# Mutating a minibinder against the acetolactate synthase small subunit

The binder covers a surface of the acetolactate synthase small subunit from Planctomycetota where a helix lies beside a strand and their adjoining loops. This surface mixes nonpolar and polar side chains with exposed backbone groups. The 85-residue minibinder meets it with its first and third helices.

Target sequence: MKHTISGLVKNRPGILAQVVGVFKKCDVNIKSVAVSETDSFDASRLTIVVEGQSKEVRNVTERMRTVRDVLDIDDLSRQEFVDRELALVKVDFSPEEFSQLTQTAEVFGAKVLAMGKKTISFEIVGDEDRVDAFISALNPFGIRSLARSGLVALKRGDEV

Starting binder: GVEEFLRSLLRLYKNFLESDPEVVLSLADPKKREEEIQIWLDGAAEYLRDYAGKSPEEIEEVKKMLREIMNRELDEAIEEIRRRQ

A model of the two together, with the target as the first chain:
């Protein structure tokens, strides 16, 4: 079962290693990690997508709360949240399938960033399911390279 | 067919022009403009030659038309971006 975890940490050397270490000790499989400074230079938000059972995830989040520089941590999977991921996808140029490729890009609202001699590079922004679906739809054309940002997420409404 | 391919190519080109204003503005430079448009024209030429079986004369006629369209659309895109600044 997939869980989206959001937390605030102090922006100190080694904090990311500590966080990863907790997940390792709990034997929880991390699918993605996104971390960046907030509007406060002394705090960073992390978004971690994991696969595991609810009790394993509770164990990880409770252990995370004991780490000194972890200011806040929540499992967002049991509440309303907004989420987005950005992916850059370079696909092989296949002239005979070009109309199908164009239609796929239009259906998903992907942006064309570059046309190469044998490739087209796209940007897709969306929730995790939309990004996954776009990538899956492009597989038959031949994905030459893929770079994903990892999911970022915030609680819906007025909460931090 | 050829018409569907060309329509699709121009839709992707328009998408490209709407995606990154800084890249599009850089194409005001005549050298960068020519390099960019030639990439799109080369893609069209490959389709026309290898998949549609068009003669060299037919290919050059289509490329000339596409070049005119693509330059016009690029000029319009640059003007629109500058109007917003």

All structures and binding outcomes here are computed rather than measured. Every mutation is in the binder, and each mutant is built from and compared with the running best, initially the starting design.

## 1. L12->W + S19->Y + Y47->W

On the binder's first helix, L12 rests against target F98, T102 and V112, while S19 touches K111 and hydrogen-bonds to the V112 backbone. Y47, on the third helix, lies against target P95. It would seem that L12->W + S19->Y + Y47->W leaves predicted affinity much lower.

The mutant cannot be placed reliably on the target. All three side chains grow, so crowding is plausible, but no single mutation can be blamed.

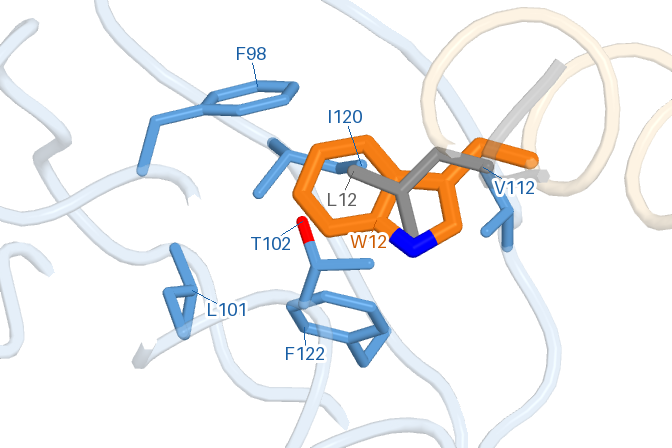
L12->W near target F98, T102 and V112, with the old side chain in gray, the new one in orange and target residues in blue. Throughout, dashed lines are the polar contacts of just the one model drawn; the description keeps to bonds found in a majority of the models.

## 2. Y51->H

Y51, on the third helix, covers target P95 and E96. The Y51->H mutant is predicted to bind less avidly than the running best.

Histidine keeps P95 but loses E96, and a new contact between binder F5 and target F93 does not compensate. The smaller, more polar ring probably covers this end of the target helix less well.

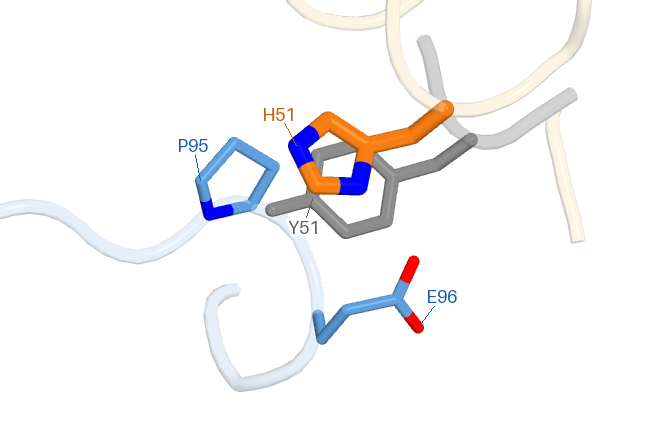
Y51->H with target P95 and E96.

## 3. Y47->H

Y47 sits one helical turn earlier, against target P95. For Y47->H, the computed call is worse.

Histidine still touches P95, and binder R11 gains contact with target T102, so the contacts do not explain the loss. Proline's nonpolar ring may simply pair better with tyrosine.

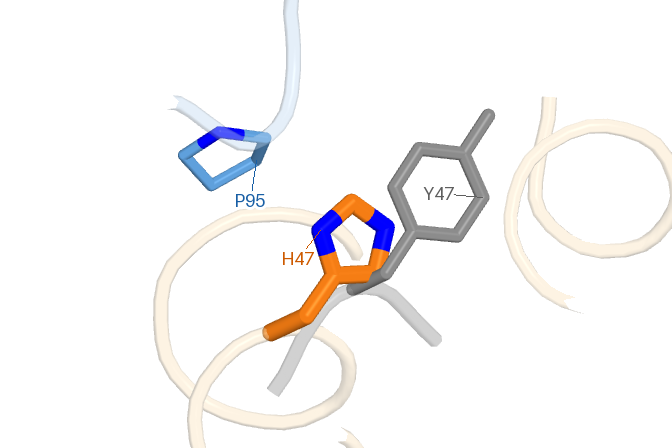
Y47->H beside target P95.

## 4. E4->L

E4, near the start of the first helix, touches target S99. Introduced into the running best, E4->L produces a large loss in predicted binding.

No dependable binding arrangement emerges. Leucine may suit this polar edge poorly, although the modest original contact hardly accounts for so large an effect.

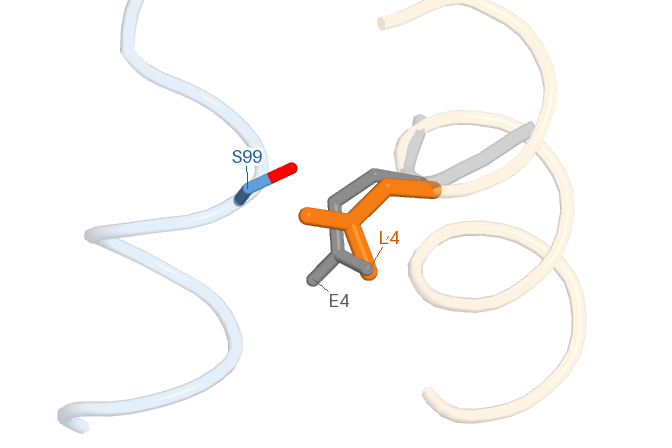
E4->L near target S99, with the mutant laid onto the earlier design's pose.

## 5. G43->L + Y51->F + E73->V

G43, on the third helix, only grazes target F93, and Y51 covers P95 and E96. E73, on the fourth helix, has no stable target contact. The G43->L + Y51->F + E73->V variant's predicted affinity increases, and it becomes the running best with all three mutations.

L43 nestles among target F93, P95, F98 and M115, and binder F16 now reaches target A114. F51 keeps the tyrosine's partners, while V73 stays off the interface. Filling a hydrophobic hollow that glycine left empty is the likeliest explanation, though G43->L is not tested alone.

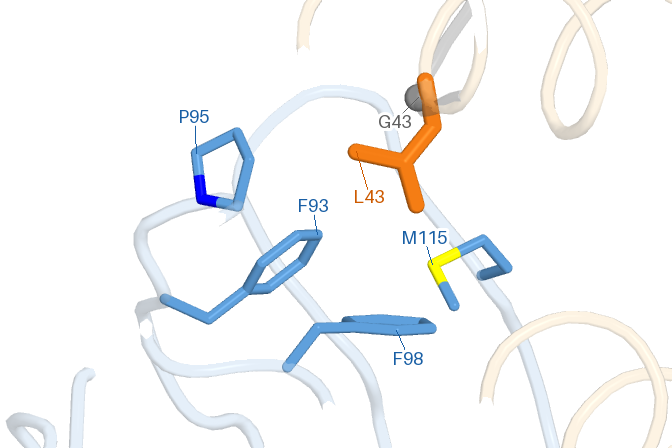
G43->L among target F93, P95, F98 and M115.

## 6. S8->Y + I39->W + W40->F

S8, on the first helix, hydrogen-bonds to target S99 and touches T102. On the third helix, I39 meets target M115 and G116, and W40 also meets M115. In comparison to the running best, the binder carrying S8->Y + I39->W + W40->F shows a large loss of predicted affinity.

Its position on the target is uncertain. Large rings at 8 and 39 may not fit, and the smaller ring at 40 may give less support, but these effects cannot be separated.

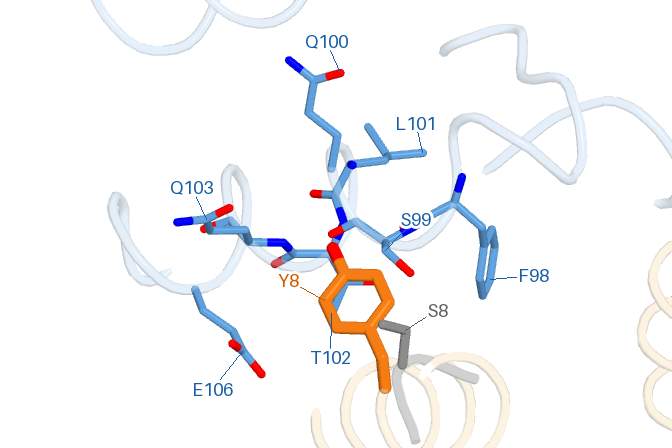
S8->Y near target S99, T102 and Q103, with the mutant laid onto the earlier design's pose.

## 7. F51->A

F51 lies across target P95 and E96. It would seem that F51->A lowers predicted affinity.

Alanine retains E96 but no longer reaches P95. Together with the histidine result, this suggests that the position needs a ring broad enough to span both residues.

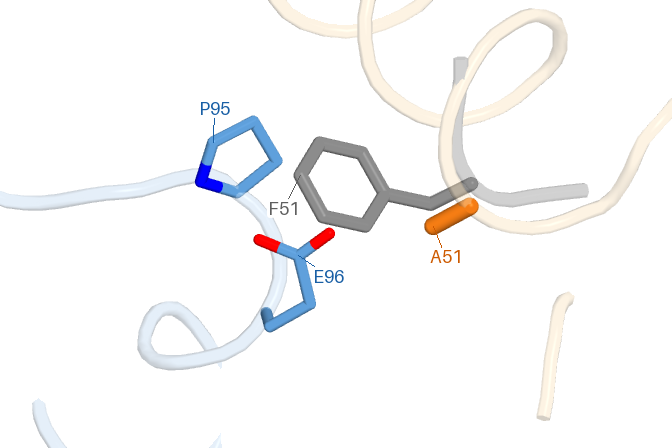
F51->A with target P95 and E96.

## 8. F5->Y + L9->M + N15->A

On the first helix, F5 and L9 both press against target F98. N15 touches target K111 and V112 and hydrogen-bonds to the backbone of A110 and V112. The F5->Y + L9->M + N15->A mutant is expected to bind far less avidly than the running best.

Y5 and M9 keep F98, and Y5 adds P95, but A15 only brushes V112. Elsewhere, binder L12 gains target V112 and binder E4 loses target S99. The missing backbone hydrogen bonds are a likely cause, though the other two mutations may contribute.

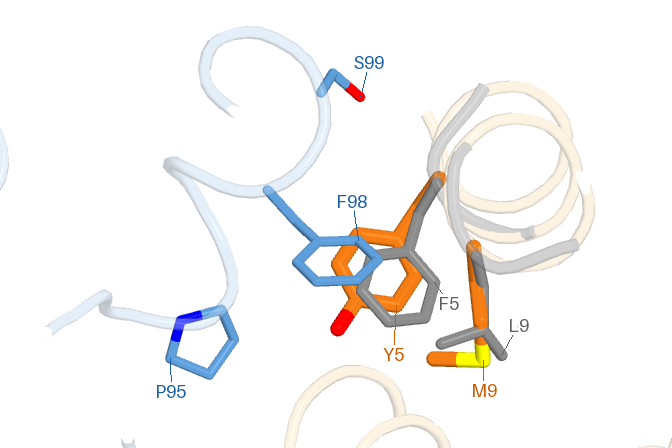
F5->Y and L9->M near target P95, F98 and S99.

## 9. L12->A

In the running best, L12 rests on target F98 and T102. For L12->A, the computed call is better, and the mutation is carried forward.

Alanine keeps both partners despite its size. Binder E4 gains a hydrogen bond to target Q103, while binder S8 loses contact with T102. A small, helix-favoring residue probably lets the first helix settle more comfortably against the target.

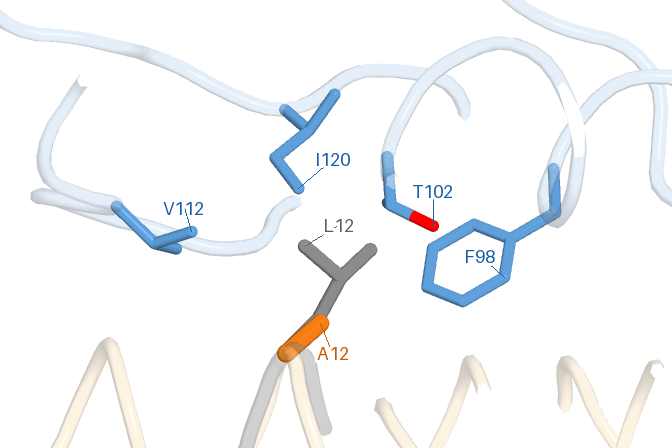
L12->A near target F98, T102 and V112.

## 10. S8->F + I39->V + L43->F

S8 now touches target S99 and hydrogen-bonds to Q103. I39 meets target M115, and L43 sits among F93, P95, F98 and M115. Introduced into the running best, S8->F + I39->V + L43->F produces a large loss in modelled binding.

F8 lies against target S99, T102 and Q103 without the hydrogen bond, V39 adds G116, and F43 keeps the leucine's partners. Binder E4 loses its bond to target Q103, and binder A12 and Y47 lose T102 and E96, respectively. Added bulk at 8 or 43 may push the binder out of position.

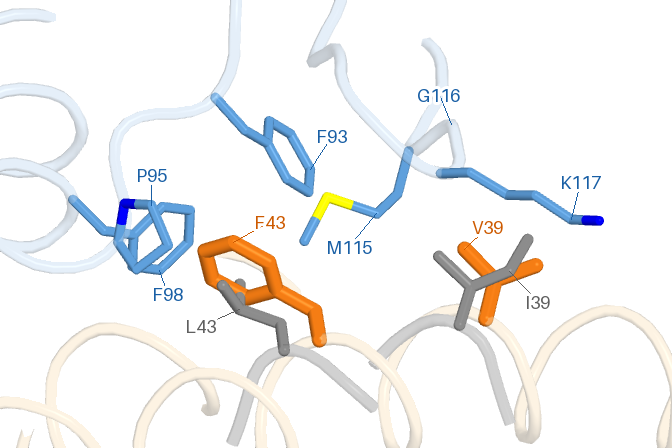
L43->F and I39->V near target F93, P95, F98, M115 and G116.

## 11. F16->V + E46->Q + D75->E

F16, on the first helix, spans target V112, L113 and A114. E46, on the third, touches target P95, and D75, on the fourth, has no lasting target contact. The F16->V + E46->Q + D75->E variant's predicted affinity decreases sharply.

V16 loses L113, while Q46 keeps P95 and E75 stays away from the target. Binder L9 and A12 leave target F98, and A12 also leaves T102. Binder R11, A12 and S19 gain target E106, V112 and L113, respectively. This suggests a shift of the first helix, perhaps from losing the ring at 16, although that mutation is not isolated.

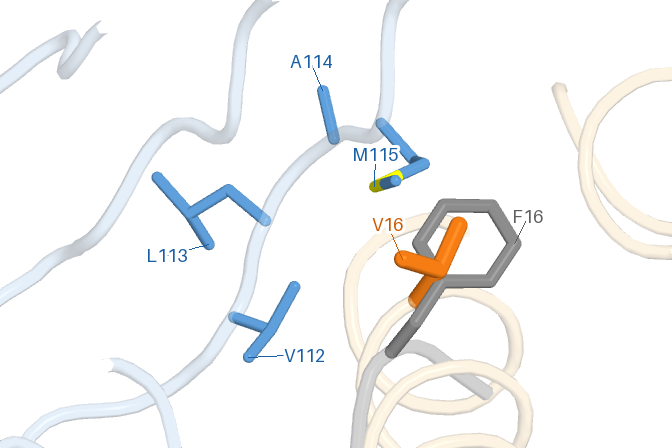
F16->V beside target V112, L113 and A114.

## 12. N15->L

N15 hydrogen-bonds to the backbone of target A110 and V112 and rests against K111 and V112. In comparison to the running best, the binder carrying N15->L shows a large loss of predicted affinity.

Leucine keeps only the packing against V112. Binder A12 loses target T102, while binder S8 and R11 gain it and R11 also touches E106. Leucine is close to asparagine in size but, like alanine, has no polar group, which points to the backbone hydrogen bonds as the essential feature.

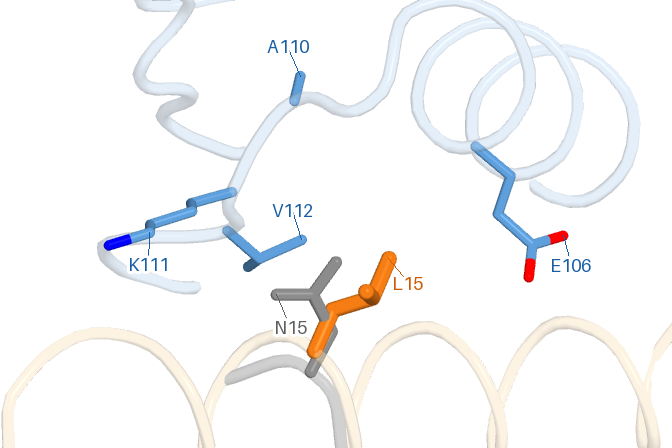
N15->L near target A110, K111 and V112.

## 13. S19->W

S19 touches target K111 and hydrogen-bonds to the V112 backbone. It would seem that S19->W leaves predicted affinity lower.

Tryptophan keeps the K111 contact but loses the hydrogen bond. Its larger surface apparently cannot replace a hydroxyl placed at the strand's edge.

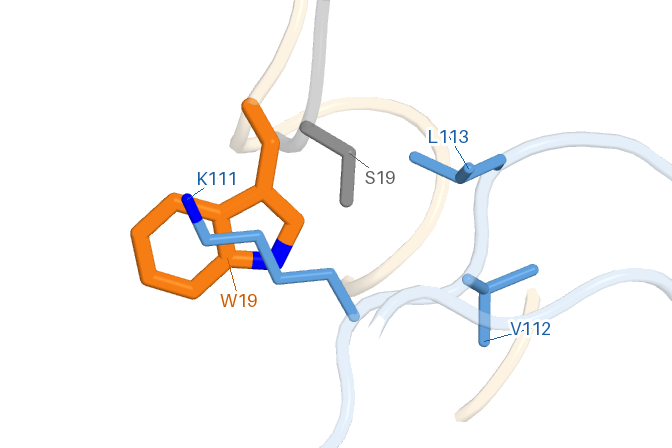
S19->W beside target K111, V112 and L113.

## 14. S19->A

This mutation removes only the hydroxyl of S19, the residue that touches target K111 and bonds to the V112 backbone. The S19->A mutant is predicted to bind far less avidly than the running best.

No convincing complex is obtained. Alanine adds no bulk, so the missing hydrogen bond is the probable cause. Tryptophan may have offset some of that loss by lying against K111.

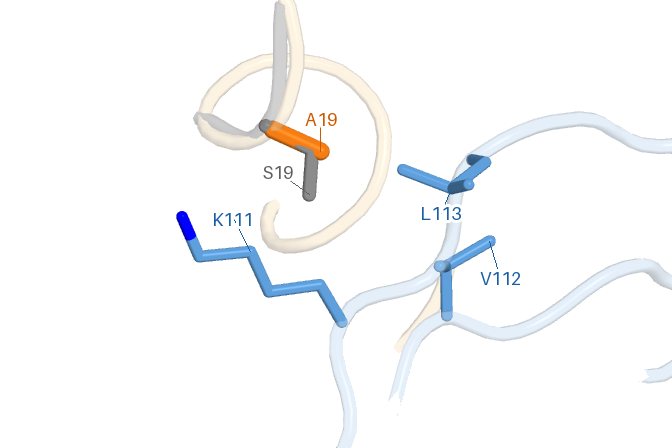
S19->A near target K111, V112 and L113, with the mutant laid onto the earlier design's pose.

## 15. S19->P + I39->M + E46->H

S19 meets target K111 and the V112 backbone, I39 touches M115, and E46 touches P95. For S19->P + I39->M + E46->H, the computed call is worse.

P19 keeps K111 without the hydrogen bond, M39 adds G116, and H46 stays on P95. The lost bond fits the other results at 19, but the contacts do not explain why this mutant suffers less than S19->A.

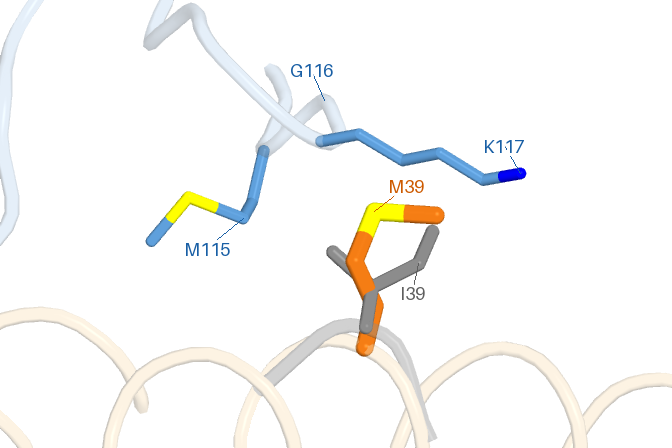
I39->M near target M115, G116 and K117.

## 16. W40->F

W40 lies against target M115. Introduced into the running best, W40->F produces a loss in predicted binding.

Phenylalanine still touches M115, but binder A12 loses target T102. The larger indole may cover the methionine better or help hold the binder's helices in position.

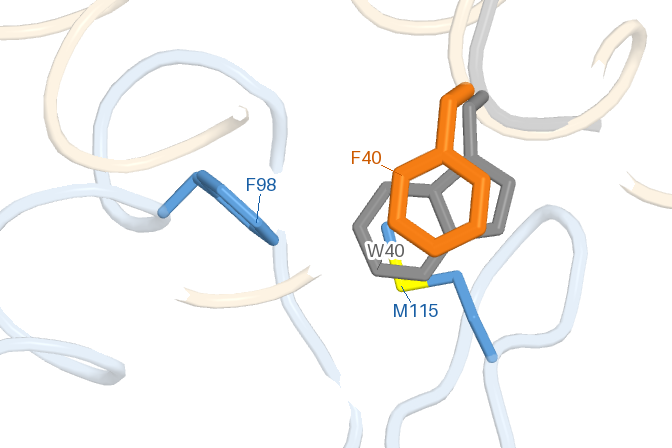
W40->F near target F98 and M115.

## 17. I39->H + L43->E + E46->D

Along the third helix, I39 touches target M115, L43 fills the hollow between F93, P95, F98 and M115, and E46 touches P95. The I39->H + L43->E + E46->D variant's predicted affinity falls steeply.

The mutant has no well-defined placement on the target. Burying a carboxylate among nonpolar side chains is costly, making L43->E the leading suspect, though the other mutations may share responsibility.

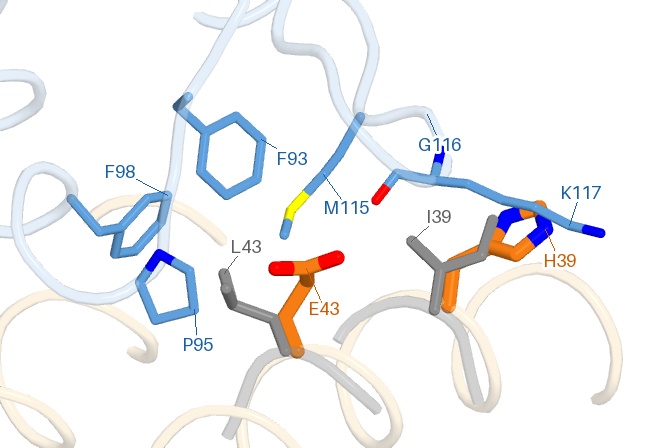
L43->E and I39->H near target F93, P95, F98, M115 and G116.

## The best design

The best design overall is mutant 9, which carries L12->A + G43->L + Y51->F + E73->V. It is predicted to bind far better than the starting design, and its modelled interface is confident.

Final binder: GVEEFLRSLLRAYKNFLESDPEVVLSLADPKKREEEIQIWLDLAAEYLRDFAGKSPEEIEEVKKMLREIMNRVLDEAIEEIRRRQ

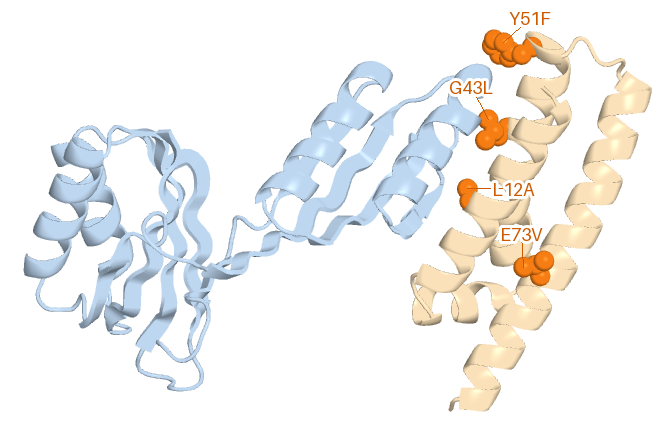
The final complex, with the target in pale blue, the binder in pale orange and the side chains that differ from the start as orange spheres.

## What the target wants from a binder

Along the target's strand, the predictions favor precisely placed polar side chains: binder N15 bonding to the A110 and V112 backbone, and binder S19 to that of V112. Nonpolar replacements at either position are strongly disfavored in the cases of N15->L and S19->A. Binder F16 covers target V112 to A114 beside them, though the case for its ring rests on a combined mutant.

At the hydrophobic patch of target F93, P95, F98 and M115, the predictions favor binder L43, again on combined evidence, with W40 against M115. Binder F5 and L9 flank F98, and I39 adds contact with M115. Binder Y47 and F51 suit target P95 and E96, where histidine at either position, or alanine at 51, weakens predicted binding.

Facing the target's helix, the predictions favor a small residue at binder position 12 and a polar rim. In the best design, binder E4 and S8 hydrogen-bond to target Q103, and binder R11 forms a salt bridge with E106. Leucine at 4 is best avoided, as, more tentatively, are large rings at 8 and 12 and a charge at 43.